Mutating a minibinder against ribosomal protein uS8

Target, small ribosomal subunit protein uS8: MITDPIANVVCQINNAIRVKQKEATFYSSKVIKSILQIFEDEGYIEGFVHKTSETGISVATVFFKYKDGVSAIRGIKRVSKPGYRVYCKAKNLPIVMNGMGTAIISTNQNVMGEKESRKLNLGGEVLLHIW

Starting minibinder, 70 residues: MKIEDEVIYMALKLMSKKASSEKEFKKGFKEFEKKEKEFLKELKKLKNEEEQRKLMIKFLEKFAKSLKKQ

Computed backbone of the complex, before any changes:
Amino acid sequence: MITDPIANVVCQINNAIRVKQKEATFYSSKVIKSILQIFEDEGYIEGFVHKTSETGISVATVFFKYKDGVSAIRGIKRVSKPGYRVYCKAKNLPIVMNGMGTAIISTNQNVMGEKESRKLNLGGEVLLHIW
Amino acid sequence: MKIEDEVIYMALKLMSKKASSEKEFKKGFKEFEKKEKEFLKELKKLKNEEEQRKLMIKFLEKFAKSLKKQ
């Protein structure tokens, strides 16, 4: 039973890049769509397709980016979990890999990377790190 | 998970297998969306889940075949 859809996506991405798959397809959500958009904007993936059914269930396909057989995603880690949430204030926004990576923050406005969250002086739930 | 959701998942998986690029995938996705409307109309006429699943399988087989043509 899947109680953490974001963790499921993180796991599927890790599995896919480990075996150097071109793409991965998985069930999605509005939050996951926002995460994938940030991944694309930050250059971690080539792109994605997202479709929501009439019943409200979403599915996404992500296209991975590789250079010389090496994934643009060097690592991805679930941070906040349903059984143990992780929050931060704007003053304490995480810095991933000395700024070479990205923390995804769920704020009261929207889901964004830590740099944008810092500019807007917003804190929130730390969903994941990607580098 | 309802047939309406499963058909989307299966269609995306089929396009992943057939497409050689993201551009080609997105082209097939547009075709899926056009054909999906007719599929959903026919699906709603059926009450039996077994018949609905057979319809889905037949639709997906036809869609997979159409992906060869561009």

The site is mostly a face of the target's β-strands, including Glu23, Thr25, Tyr27, Gly47, Val49, Lys51, Ser53, Val59 and Phe63, with loop residues Lys22, Glu54 and Thr55 at its edges. The binder lays helices 1 and 2 across it. Every structure and outcome here is computed, with nothing measured in a lab. Each round mutates the best design so far and is compared with it.

Round 1. Ile8→Met and Leu12→Val alter binder helix 1, where Ile8 rests against target Lys51, Ser53 and Val59, and Leu12 against Thr25 and Val59. The pair is predicted to diminish binding sharply and is dropped. The variant has no reliable placement on the target. A flexible methionine beside a shortened side chain may fit poorly around Val59, though either mutation could be responsible.

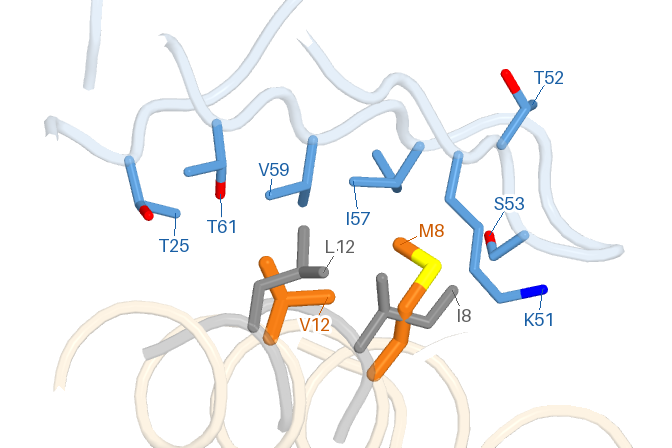
Ile8→Met and Leu12→Val near target Thr25, Lys51, Ser53 and Val59, with old side chains gray, new ones orange and target residues blue. Only one of the repeated predictions is pictured each time, with dashes for its possible hydrogen bonds; some don't hold up in repeat predictions, and the text doesn't count them.

Round 2. In helix 2, Phe25→Gln replaces a ring lying on target Val49, Thr61 and Phe63, and Phe29→Arg replaces one on Val49 and Lys51. This variant is predicted to bind far more weakly, so both rings stay. No dependable complex emerges. Polar side chains probably cover this greasy patch badly, and arginine would bring positive charge near Lys51.

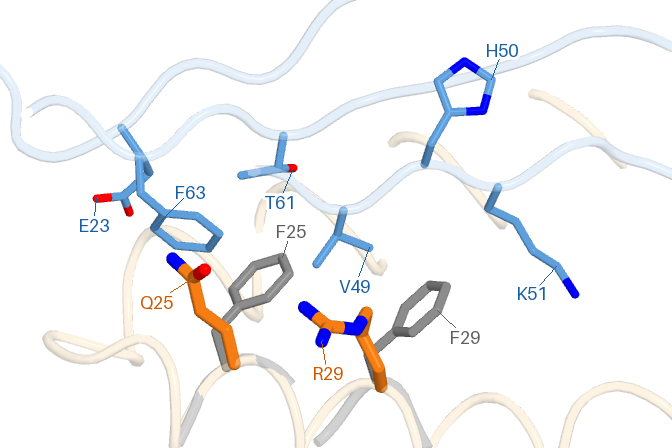
Phe25→Gln and Phe29→Arg, overlaid on the earlier pose, with target Val49, Lys51, Thr61 and Phe63.

Round 3. Ile8→Val trims the binder side chain touching target Lys51, Ser53 and Val59, while Ser16→Ala removes a hydroxyl from a residue hydrogen-bonded to target Glu23. Together they are predicted to boost binding, and both carry forward. Val8 keeps the same partners and Ala16 still meets Glu23, without that hydrogen bond, while binder Leu12 loses contact with Thr25. Smaller, less polar side chains may seat the helix better, but the contacts show no obvious gain.

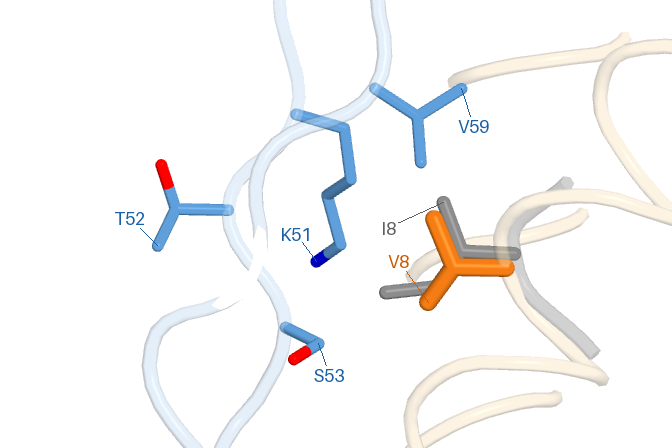
Ile8→Val beside target Lys51, Ser53 and Val59.

Round 4. Glu4→Gln and Leu40→Ala change binder residues that lean on a target loop, at Thr55 and Glu54 respectively. The combination is expected to hurt badly and is discarded. Gln4 still reaches Thr55, but Ala40 only grazes Glu54. Losing the leucine's bulk is a plausible cause, although the lost charge at position 4 could also matter.

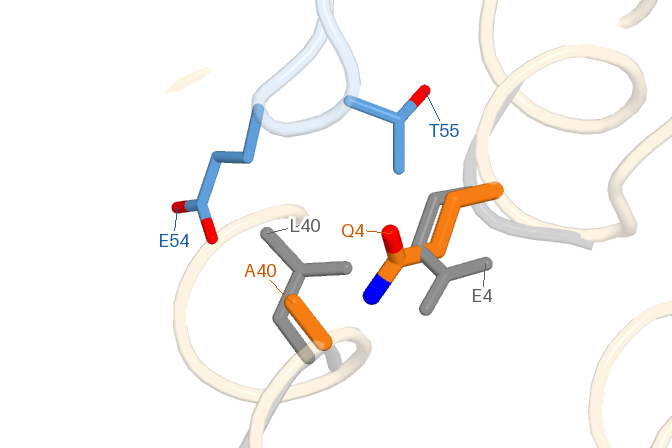
Glu4→Gln and Leu40→Ala with target Glu54 and Thr55.

Round 5. Glu4→Ser and Leu40→Gln revisit the same contacts with target Thr55 and Glu54. The result is predicted to bind more weakly, and neither is kept. Gln40 maintains contact with Glu54, but Ser4 hardly reaches Thr55, and binder Val8 slips off Ser53. The setback is smaller than in round 4, which would fit a need for side-chain length at position 40.

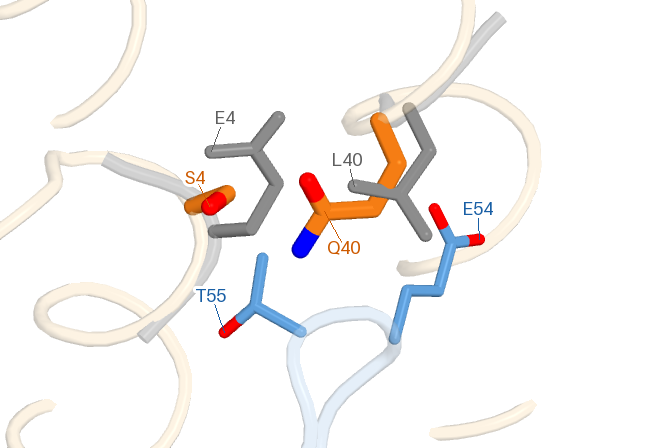
Glu4→Ser and Leu40→Gln with target Glu54 and Thr55.

Round 6. Ala16→Lys lengthens the binder residue beside target Glu23, and Glu36→Ile replaces one that forms a salt bridge with target Lys51. Predicted binding is greatly diminished, so the pair is set aside. The variant finds no convincing position on the target. Lysine might complement Glu23 in charge yet be too large for the space, and isoleucine cannot form the bridge.

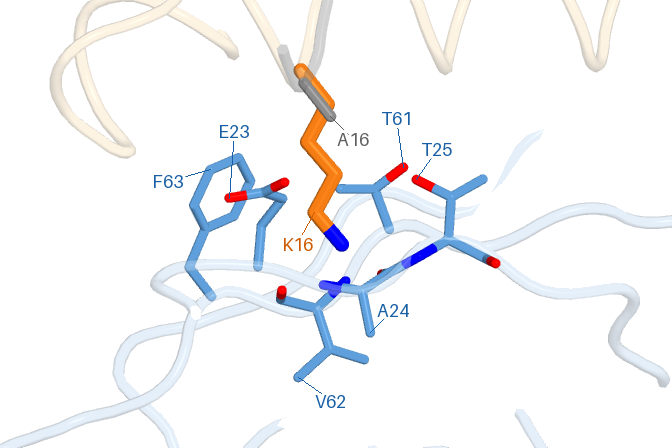
Ala16→Lys, overlaid on the earlier pose, near target Glu23, Thr25, Thr61 and Phe63.

Round 7. Glu36→Trp and Lys44→Tyr put aromatics in place of binder residues that form salt bridges with target Lys51 and Glu54, respectively. They are expected to hurt and are not retained. Trp36 lies against Lys51 and hydrogen-bonds to Glu54, which Tyr44 merely brushes. Elsewhere, binder Lys2 and Asp5 gain packing against Thr55 and Phe32 against Lys51, while Val8 leaves Ser53. The added contacts apparently do not make up for the lost charge pairs.

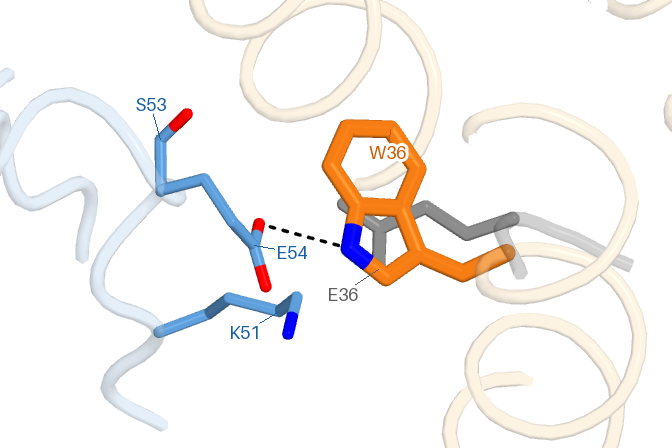
Glu36→Trp near target Lys51, Ser53 and Glu54.

Round 8. Glu4→Asp shortens the binder residue on target Thr55, and Lys44→Tyr again replaces the salt-bridge partner of Glu54. This pairing is predicted to diminish binding and is dropped. Asp4 only skims Ser53 and Thr55, and Tyr44 makes little contact with Glu54. The tyrosine is a suspect in both rounds that include it, but it is never tested alone.

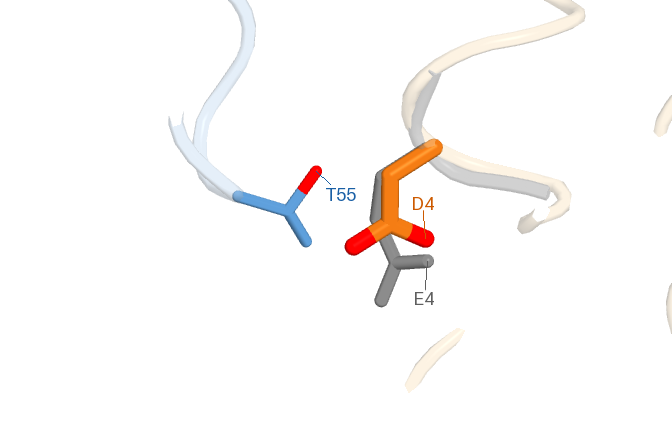
Glu4→Asp next to target Thr55.

Round 9. Glu36→Arg reverses the binder charge paired with target Lys51, and Leu40→Ile reshapes the side chain against Glu54. The variant is predicted to bind much more weakly and goes no further. Its placement is too uncertain to read contacts from. Repulsion between arginine and Lys51 is a likely factor, and the β-branched isoleucine may also suit the helix less well.

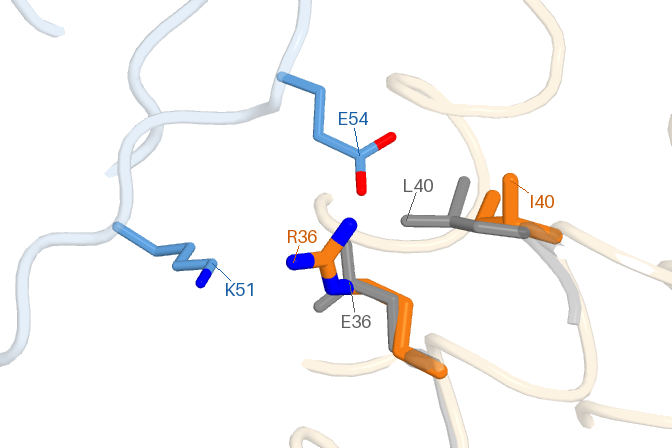
Glu36→Arg and Leu40→Ile with target Lys51 and Glu54.

Round 10. Glu33→Leu, on its own, replaces the other helix 2 glutamate bridging to target Lys51. It is expected to hurt, so Glu33 stays. Leu33 does touch the lysine, but cannot pair with its charge. With no second mutation involved, this is good evidence that the position favors an acid over nonpolar contact alone.

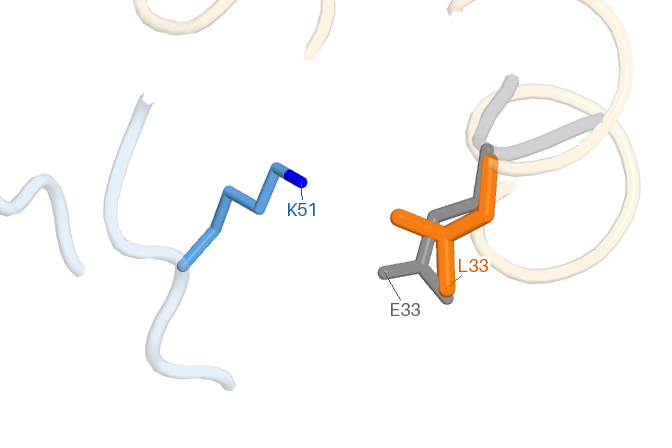
Glu33→Leu beside target Lys51.

Round 11. Ser20→Asp changes a binder loop residue that grazes target Lys22, and Phe29→Leu shrinks the side chain over Val49 and Lys51. Binding is predicted to be weaker, and both are discarded. Asp20 makes no lasting contact despite the nearby lysine, and Leu29 scarcely reaches either of the ring's partners. Being hydrophobic is probably not enough at position 29 without the ring's reach.

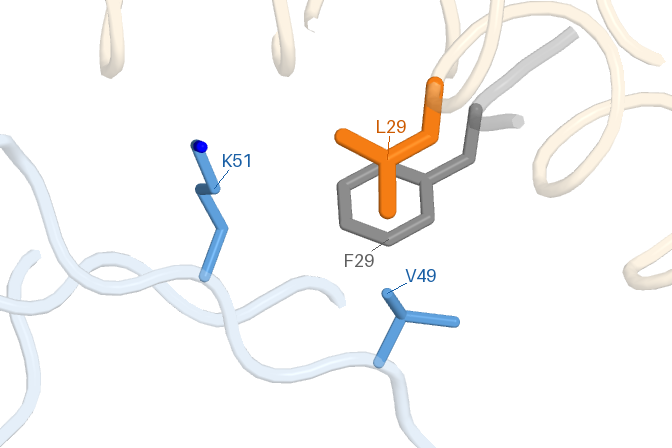
Phe29→Leu with target Val49 and Lys51.

Round 12. Leu12→Phe enlarges a helix 1 residue that now touches only target Val59. The mutation is predicted to boost binding and joins the best design so far. Phe12 contacts Val49, Lys51, Val59 and Ala60, and binder Phe32 also comes against Lys51. The ring seems to fill space that leucine leaves open, spanning neighboring target strands.

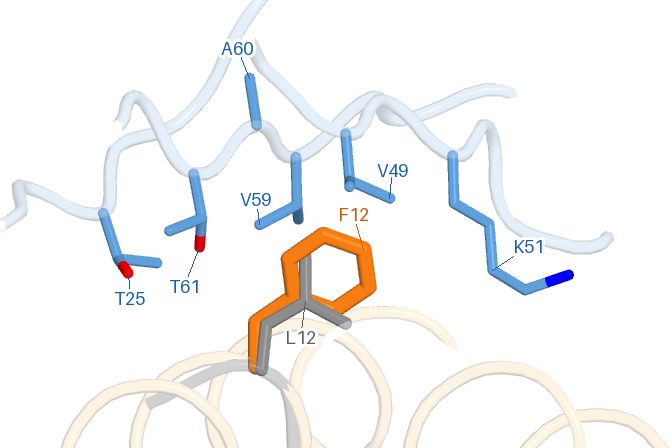
Leu12→Phe among target Val49, Lys51, Val59 and Ala60.

Round 13. Glu22→Ser shortens a helix 2 residue resting on target Gly47 and Phe63. This single mutation is expected to hurt severely and is not kept. No trustworthy bound structure results. In the starting design Glu22 sits near the like-charged target Glu46, so removing its charge might seem attractive, but serine is probably too small to cover the surface beneath it.

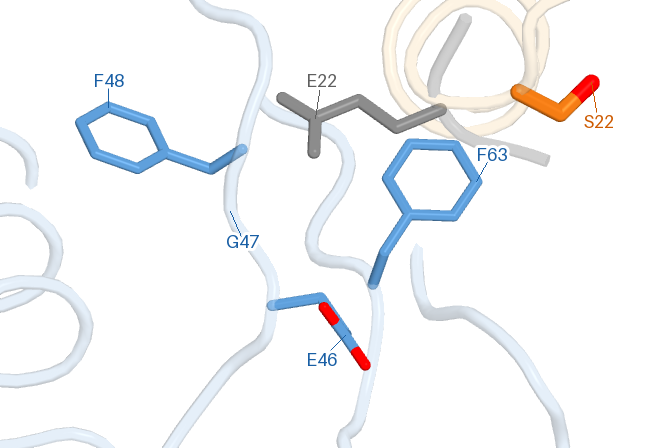
Glu22→Ser, overlaid on the earlier pose, with target Glu46, Gly47 and Phe63.

Round 14. Lys13→Thr and Lys17→Gln remove positive charges from helix 1, where Lys13 touches target Thr25 and Lys17 just brushes Lys22. Predicted binding is about the same, and the lysines remain. Thr13 has only a faint contact with Thr25, and Gln17 has no steady partner. These peripheral contacts appear to contribute little.

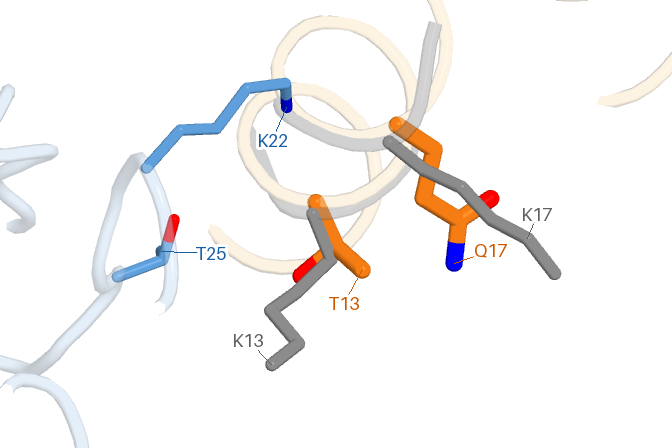
Lys13→Thr and Lys17→Gln near target Lys22 and Thr25.

Round 15. Tyr9→Phe takes the hydroxyl off a binder ring lying on target Thr25, Tyr27 and Val59, while Glu22→Asp shortens the acid on Gly47 and Phe63. The pair is expected neither to help nor to hurt, and is not adopted. Phe9 keeps Tyr27 and Val59 and trades Thr25 for target Phe26, while Asp22 holds both its contacts. The hydroxyl looks dispensable, and aspartate seems large enough where serine is not.

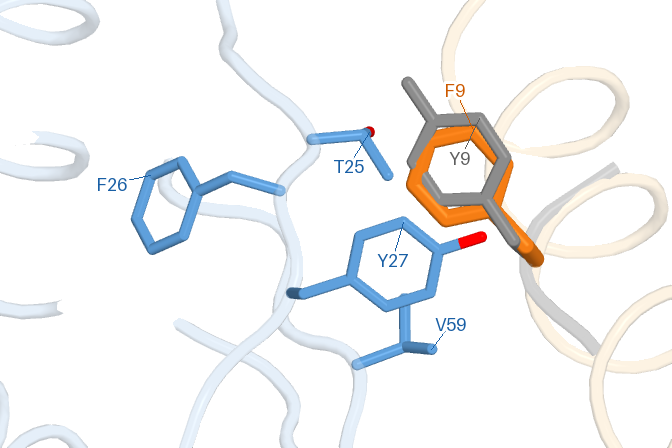
Tyr9→Phe with target Thr25, Phe26, Tyr27 and Val59.

Round 16. Ser20→Lys alters the binder loop residue at the fringe of target Lys22, and Glu22→Leu puts a nonpolar side chain where the acid meets Gly47 and Phe63. This variant is predicted to bind more tightly and becomes the best design so far. Lys20 still only brushes Lys22, Leu22 keeps both partners, and binder Phe32 loses its contact with Lys51. Leucine plausibly covers the patch without placing negative charge near Glu46, though its effect cannot be separated from that of Lys20.

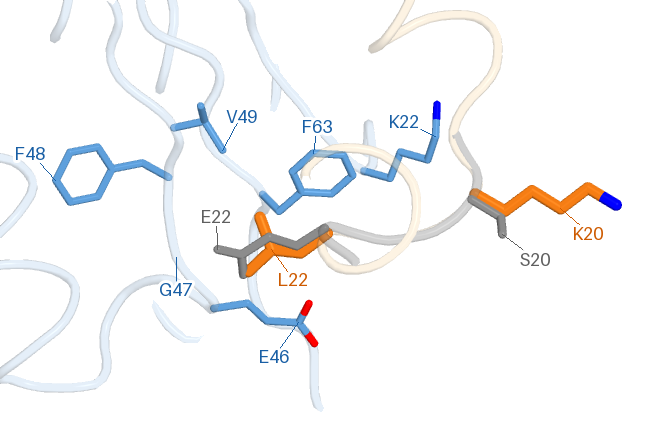
Ser20→Lys and Glu22→Leu near target Lys22, Glu46, Gly47 and Phe63.

Round 17. Lys13→Leu changes the binder's contact with target Thr25, and Ala64→Lys changes a helix 3 residue with no stable target contact. Little difference in binding is predicted, so neither carries forward. Leu13 touches Thr25 as the lysine does, and Lys64 stays out of the interface. Position 13 apparently does not need its charge.

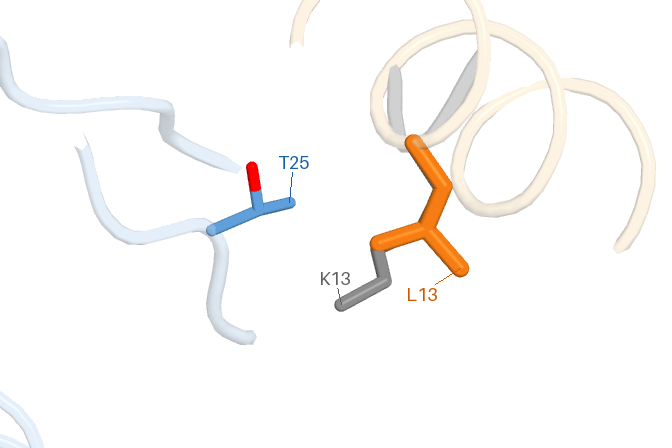
Lys13→Leu beside target Thr25.

Round 18. Lys13→Leu, again at target Thr25, is now paired with Phe63→Leu in binder helix 3, where the ring makes no lasting target contact. Binding is expected to stay essentially unchanged, and both are left out. Leu13 meets Thr25 and Leu63 gains no partner, reinforcing the impression that position 13 is tolerant.

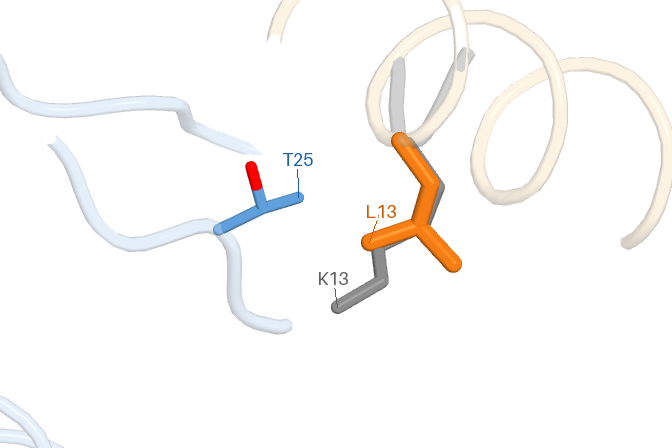
Lys13→Leu against target Thr25.

Round 19. Phe12→Ile replaces the binder ring spanning target Val49, Lys51, Val59 and Ala60, and Glu33→Asp shortens an acid paired with Lys51. Together they are predicted to diminish binding greatly and are dropped. Asp33 preserves the salt bridge, but Ile12 loses Val49 and Ala60. Binder Val8 also comes away from Lys51 and Val59, while Lys17 gains a backbone hydrogen bond to target Lys22. The missing ring is the likelier cause, in line with round 12.

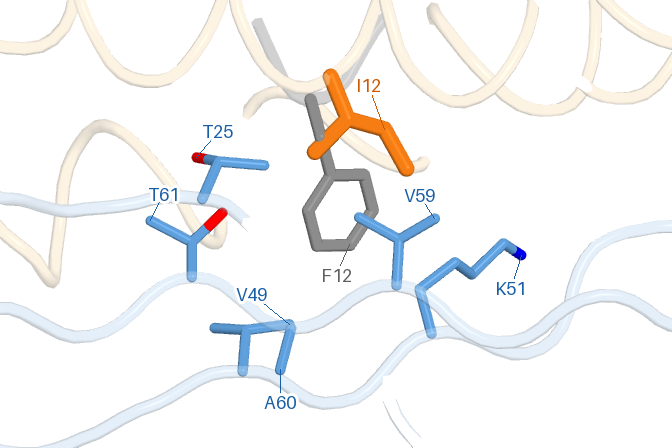
Phe12→Ile among target Val49, Lys51, Val59 and Ala60.

The best design overall comes from round 16 and carries Ile8→Val, Leu12→Phe, Ser16→Ala, Ser20→Lys and Glu22→Leu. It has a confidently modelled interface and is predicted to bind far more tightly than the start.

Final sequence: MKIEDEVVYMAFKLMAKKAKSLKEFKKGFKEFEKKEKEFLKELKKLKNEEEQRKLMIKFLEKFAKSLKKQ

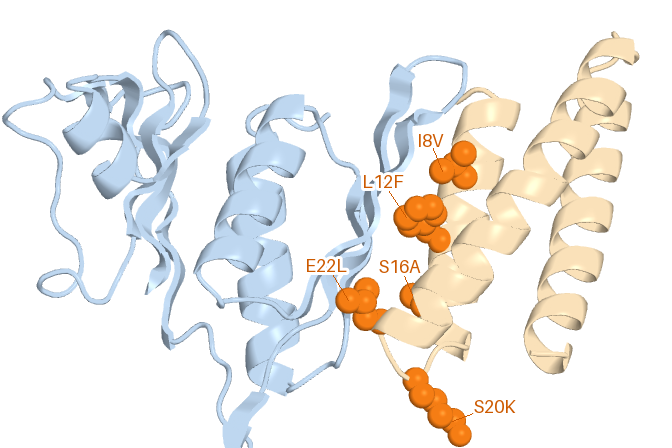
The whole final complex, with the target pale blue, the binder pale orange and side chains that differ from the start as orange spheres.

For this target, the predictions favor broad hydrophobic cover of the strand face. Binder Phe12 has the clearest support, working alongside Phe25 and Phe29 around target Val49, with a ring at position 9 against Tyr27 and Val59. Position 22 needs enough bulk to cover target Gly47 and Phe63, and leucine is the choice in the best design. Small residues, valine and alanine, are favored as a pair at positions 8 and 16.

Around that core, the predictions favor binder glutamates at 33 and 36 facing target Lys51. They also favor keeping Glu4, Leu40 and Lys44 toward the Glu54–Thr55 loop, although these are only changed in pairs and the Lys44 bridge is not among the final contacts. Binder Asp5 hydrogen-bonds to target Ser53 and Thr55 but is untested, while position 13 leaves room for variation. The changes to avoid are smaller or polar replacements for the central rings, serine at position 22, and neutral or positive residues in place of the acids facing Lys51.